The target is a DUF488 domain-containing protein from Microvirgula, with the sequence: MSDCHIVSARVYAPADWPAGHRVLVDRLWPRGVRKAALEGVEWNRAVAPSTGLRQAWHAGELDPRGFALAYCNELAAAPDGWRPLLAGLARGETLVLLTAVRDVAHSHVPVLEQFLRARLAMPGDALASPVCYAPELDGKRRD

The starting design is an 83-residue minibinder: SEKEKEEAYKFLVKAMKIIDELKEYNSKRKKPSKKILRELLDLYDKANEYRVELQFKEVDPKEYKKKAKKIFKKIKKIIKKLQ

The site on the target combines loop residues (Leu28, Trp29, Arg31 to Arg34, Trp43 and Glu61) with helical ones (Lys35, Arg45, Thr51, Arg54 to Ala56, His58 and Ala59). All structures and binding outcomes here come from calculation, not experiment. Each round edits the template, the best binder so far.

In the first round, p.Asn48Ala is computed to be unfavorable. Binder Asn48 rests on target Leu28 and hydrogen-bonds to the backbone of target Trp29. Alanine cannot form that bond and only grazes Leu28, so losing the polar group may explain the result.

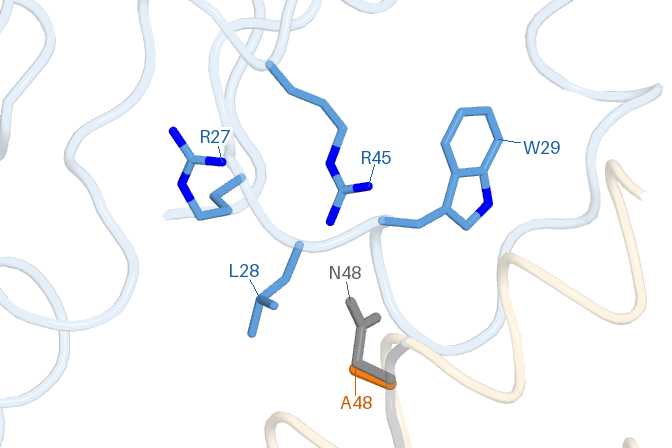
The edit p.Asn48Ala (old side chain gray, new orange) beside target Arg27, Leu28, Trp29 and Arg45 (blue). Only one of the repeated predictions is pictured each time, with dashes for its possible hydrogen bonds; the discussion ignores those that don't recur across predictions.

At the same position, p.Asn48Ser is favored by the calculation and enters the template. Serine also loses the hydrogen bond and only brushes target Leu28 and Trp29, so the contacts do not explain the gain. Perhaps a side chain that is both small and polar best suits this loop.

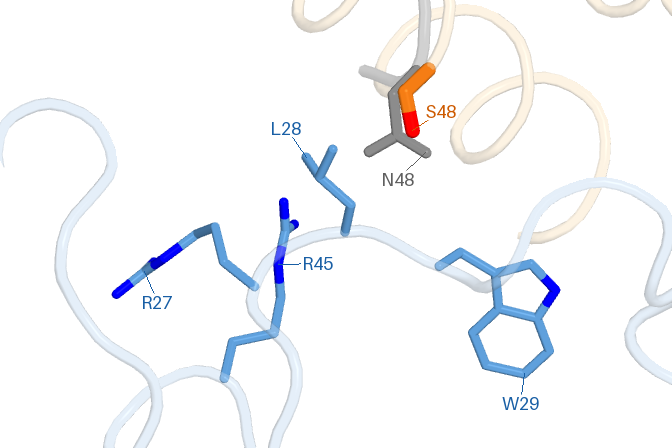
The edit p.Asn48Ser beside target Arg27, Leu28, Trp29 and Arg45.

Round three combines p.Ala8Val, p.Arg38Tyr and p.Arg51Asn, which together are predicted to boost binding and are carried forward. Binder Tyr38 trades arginine's salt bridge with target Glu61 for a hydrogen bond and lies across target Gln55, Ala59 and Glu61, though the hydrogen bond to Gln55 goes. Binder Asn51 gives up arginine's contacts with target Trp29 and Pro30, and position 8 has no lasting contact either way. Elsewhere, binder Tyr9 loses its hydrogen bond to target Arg34, and binder Leu41 leaves target Ala59. The broader packing of Tyr38 may outweigh these losses, but no edit is tested alone.

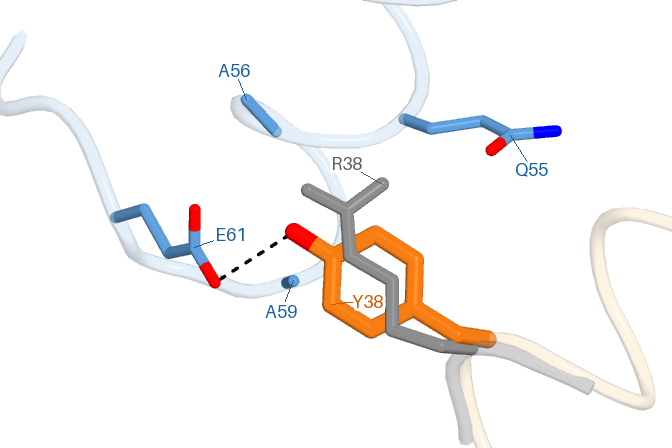
The edit p.Arg38Tyr with target Gln55, Ala56, Ala59 and Glu61.

With p.Phe56Asp, the design is less likely to bind, by the model. Binder Phe56 sits against target Trp29 and Lys35, whereas aspartate finds no stable partner. A short, charged group seems a poor substitute for a ring on this surface, even with new packing between binder Gln55 and target Lys35.

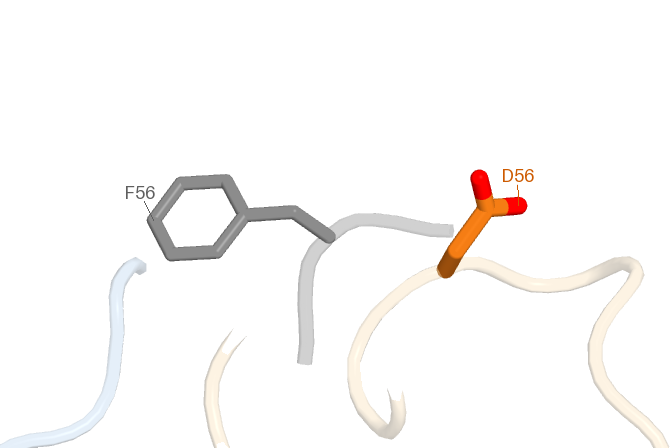
The edit p.Phe56Asp, with the old binder overlaid on the new pose and no target residue near enough to draw.

In round five, p.Ser48Lys is far inferior by the score. Serine lightly touches target Leu28 and Trp29, but the lysine variant cannot be placed reliably, so its contacts are unknown. A long, charged side chain plausibly lacks room beside the loop.

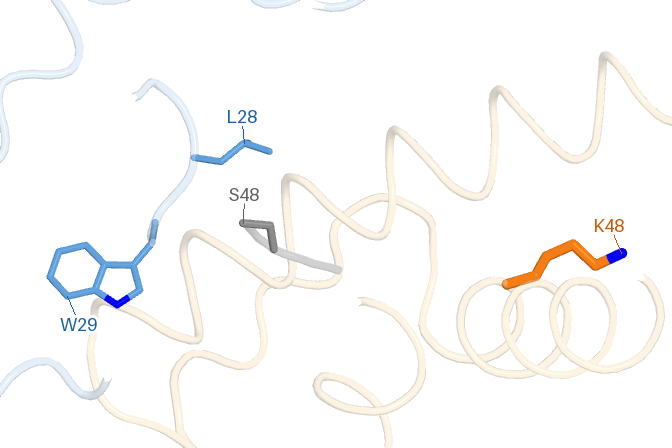
The edit p.Ser48Lys overlaid on the earlier pose, with target Leu28 and Trp29.

The set p.Val13Ser, p.Lys34Gly and p.Gln55Leu is predicted to diminish binding sharply. Binder Ser13 only skims target Arg31 and Gly32, where valine packed against Arg31, and binder Gly34 loses faint contacts with target Ala59 and Glu61. Binder Leu55 meets target Trp29, abandoning glutamine's packing against target Arg34 and its hydrogen bond to the target Lys35 backbone. Binder Tyr38, Asp45 and Val52 also lose packing. The missing bond and glycine's tendency to loosen helices could both contribute.

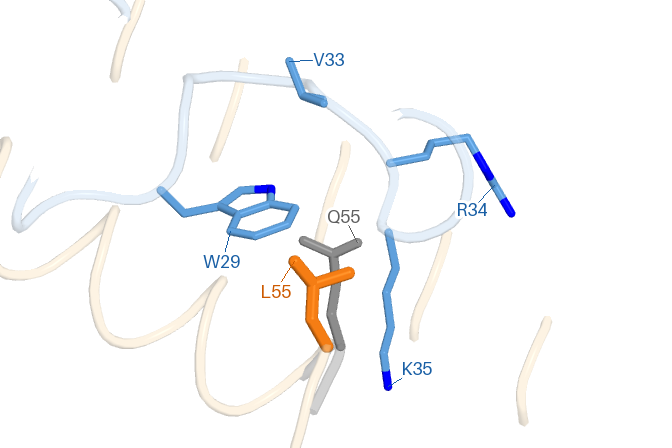
The edit p.Gln55Leu with target Trp29, Val33, Arg34 and Lys35.

Round seven, p.Lys17Tyr, leaves predicted binding about the same and is not retained. Either side chain lies against target Arg31, and an added contact between binder Val13 and target Gly32 brings no evident benefit.

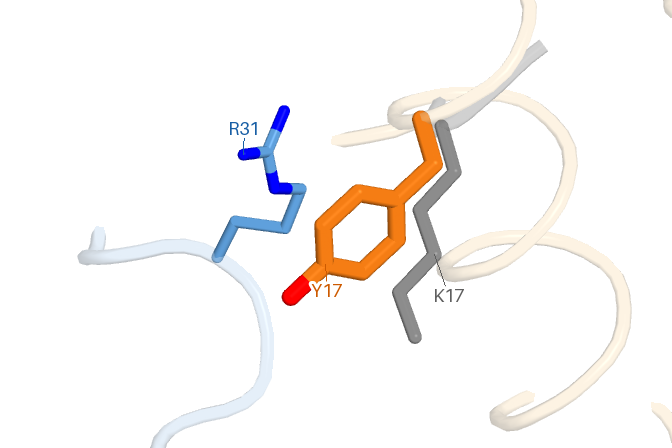
The edit p.Lys17Tyr next to target Arg31.

Together, p.Leu37Ile, p.Tyr38Arg and p.Phe56Ile are disfavored by the calculation. Binder Ile37 keeps the contact with target Ala59. Binder Arg38 restores the salt bridge to target Glu61 but packs against target Gln55 alone, while binder Ile56 leaves target Trp29 and Lys35 and scarcely reaches Trp43. Although binder Ser48 settles against target Leu28, the surface lost with the two rings may cost more; their shares cannot be separated.

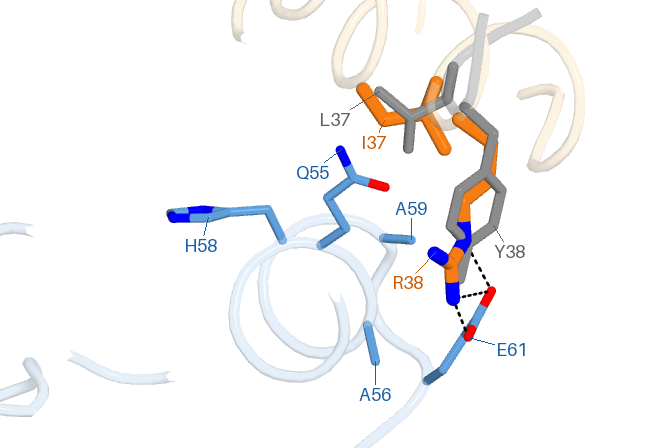
The edits p.Tyr38Arg and p.Leu37Ile with target Gln55, Ala56, His58, Ala59 and Glu61.

In round nine, p.Glu6Gln, p.Tyr9Gln and p.Glu49Lys make the design much less likely to bind, by the model. In the template, binder Glu6 and Glu49 form salt bridges with target Arg34 and Arg45, respectively, and binder Tyr9 leans on that same Arg34. The variant has no dependable pose. Neutralizing one acid and reversing the other probably spoils the charge match, though the lost ring may also matter.

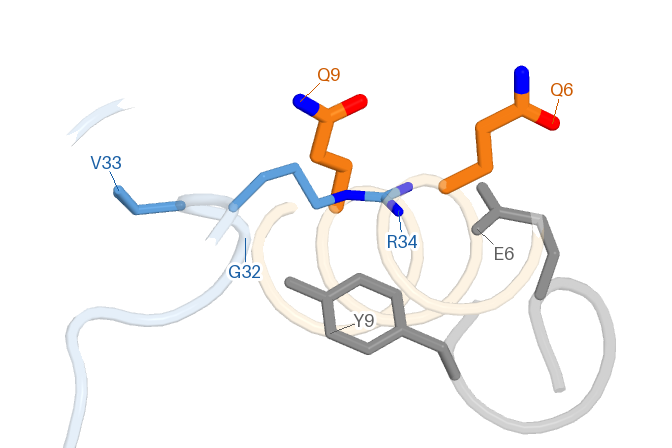
The edits p.Tyr9Gln and p.Glu6Gln overlaid on the earlier pose, with target Gly32, Val33 and Arg34.

The combination of p.Lys17Thr, p.Lys34Ile and p.Asp42Leu is computed to be highly unfavorable. Beforehand, binder Lys17 rests on target Arg31, binder Lys34 grazes target Ala59 and Glu61, and binder Asp42 hydrogen-bonds to target Gln55. The variant's placement is too uncertain to assign contacts. Leucine's inability to make that bond is one possible cause, and two new β-branched residues in helices are another.

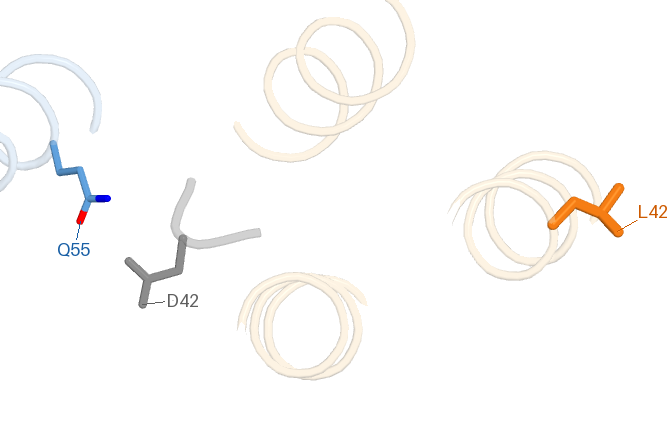
The edit p.Asp42Leu overlaid on the earlier pose, with target Gln55.

Round eleven, p.Gln55Tyr, is inferior by the score. Binder Tyr55 packs against target Arg34 and Lys35 and bonds to Lys35 through its own backbone, while binder Val13 gains target Gly32. Glutamine's hydrogen bond to the target backbone is gone, however, as it was with leucine, which suggests that this bond is worth more than added bulk.

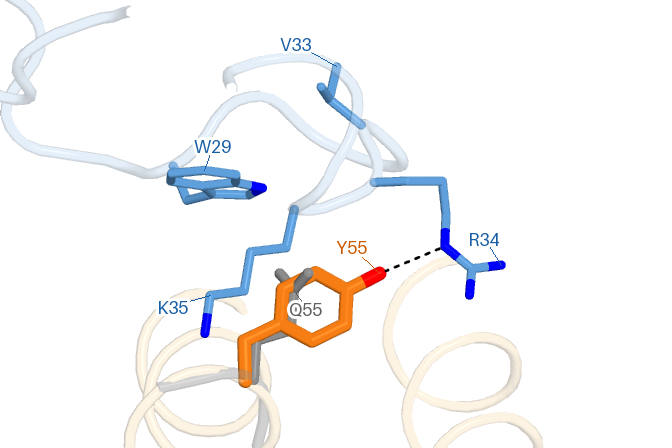
The edit p.Gln55Tyr with target Trp29, Val33, Arg34 and Lys35.

The calculation finds p.Tyr44Asn roughly neutral, and the template stands. Binder Tyr44 lies against target Leu28, which asparagine hardly reaches, so this packing appears to contribute little.

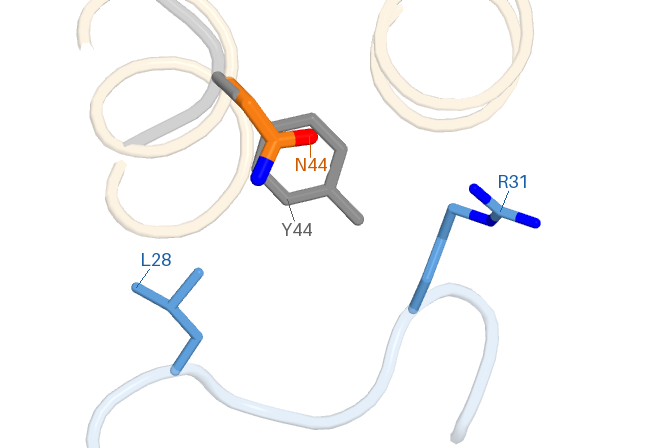
The edit p.Tyr44Asn near target Leu28 and Arg31.

In round thirteen, p.Asp45Gln is predicted to diminish binding. Glutamine preserves the contact with target Leu28 but loses both the salt bridge to target Arg54 and the hydrogen bond to target Gln55. A compact carboxylate seems well suited to serving these two neighbors at once.

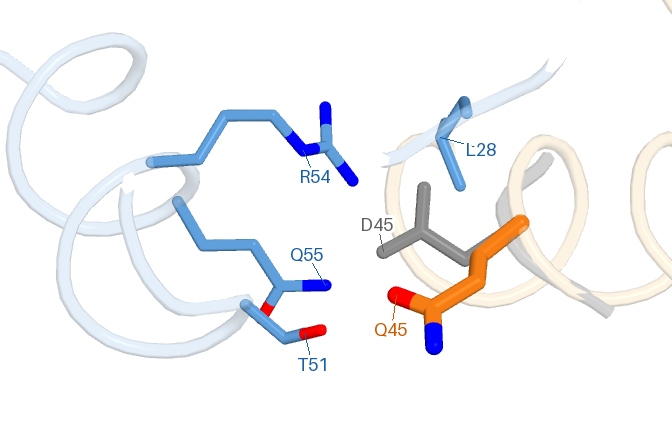
The edit p.Asp45Gln with target Leu28, Thr51, Arg54 and Gln55.

With p.Tyr9Phe, p.Ile19Leu and p.Asp42Asn, the design is superior by the score and becomes the template. Binder Phe9 keeps the packing against target Arg34 and adds target Gly32, which binder Val13 now also meets. Tyrosine's hydrogen bond had already gone in round three, so its hydroxyl was presumably dispensable. Binder Asn42 retains the bond to target Gln55 without a charge, and position 19 makes no persistent contact before or after. A closer fit to the loop may help, but none of the three edits is isolated.

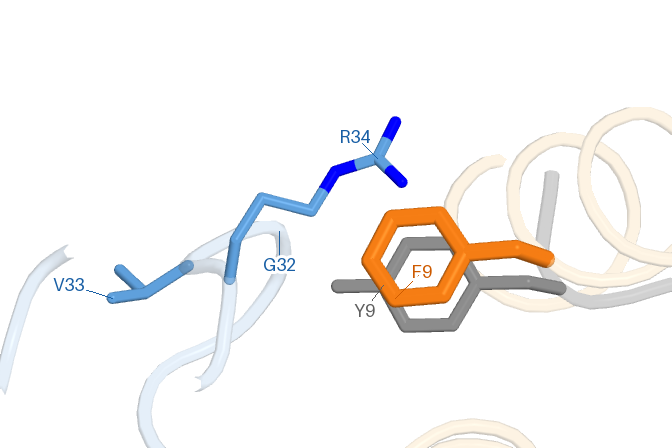
The edit p.Tyr9Phe with target Gly32, Val33 and Arg34.

Round fifteen, p.Lys34Arg, is computed to make little difference and is not adopted. The binder's new arginine forms a salt bridge with target Glu61, where lysine only brushed Ala59 and Glu61. The cost of ordering and desolvating a flexible side chain may cancel the attraction.

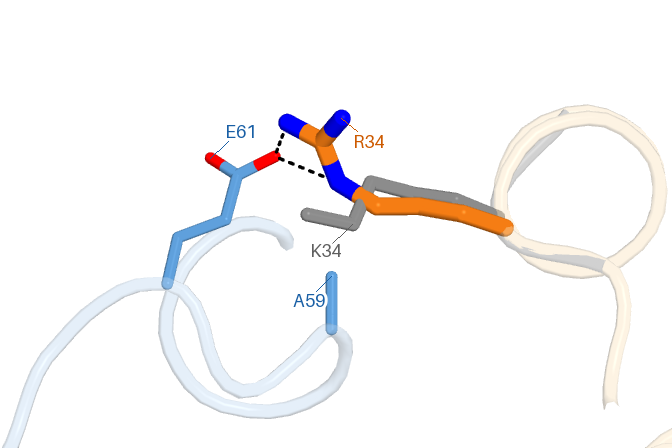
The edit p.Lys34Arg near target Ala59 and Glu61.

In round sixteen, p.Tyr44Trp is disfavored by the calculation. Tryptophan keeps target Leu28 and adds target Arg31, and binder Ser48 gains a hydrogen bond to the target Trp29 backbone. These contacts do not explain the decline, although the neutral result with asparagine suggests that position 44 tolerates shrinking better than growing.

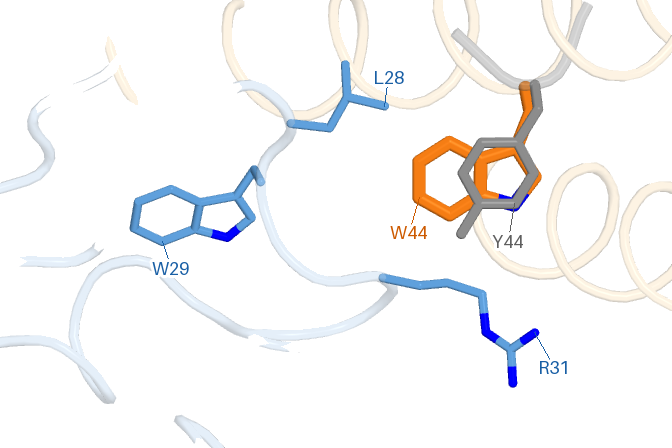
The edit p.Tyr44Trp with target Leu28, Trp29 and Arg31.

The best design overall comes from round fourteen and carries p.Ala8Val, p.Tyr9Phe, p.Ile19Leu, p.Arg38Tyr, p.Asp42Asn, p.Asn48Ser and p.Arg51Asn. By the model, it is far more likely to bind than the starting design, and its interface is predicted with confidence. Its sequence is: SEKEKEEVFKFLVKAMKILDELKEYNSKRKKPSKKILYELLNLYDKASEYNVELQFKEVDPKEYKKKAKKIFKKIKKIIKKLQ

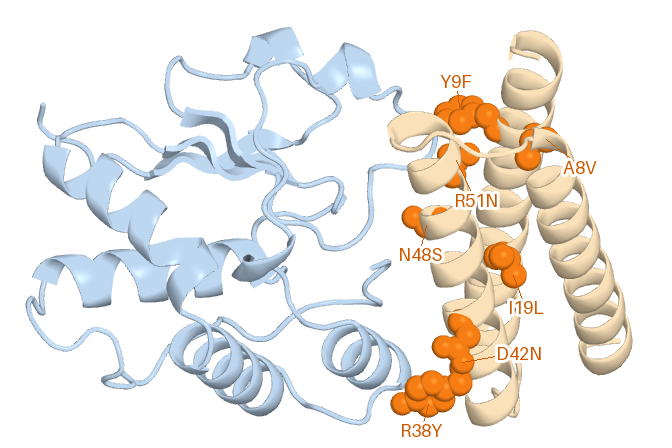
The final complex, with the target pale blue, the binder pale orange and side chains that differ from the start as orange spheres.

The predictions favor a binder that meets this target's arginines with acids: binder Glu6, Asp20, Asp45 and Glu49 pair with target Arg34, Arg31, Arg54 and Arg45, respectively, although only Asp45 is tested alone. Single edits also support, on the binder's second helix, a small polar serine at 48, a glutamine at 55 that bonds to the target backbone, and a phenylalanine at 56 against target Trp29, Lys35 and Trp43. Grouped edits give less direct support to rings at binder positions 9 and 38 and a hydrogen-bonding side chain at 42.

The predictions argue against alanine or lysine at binder position 48, tryptophan at 44, tyrosine at 55, and removal of the paired acids or the ring at 56. An extra contact alone, such as a salt bridge from binder position 34, is not enough to improve computed binding.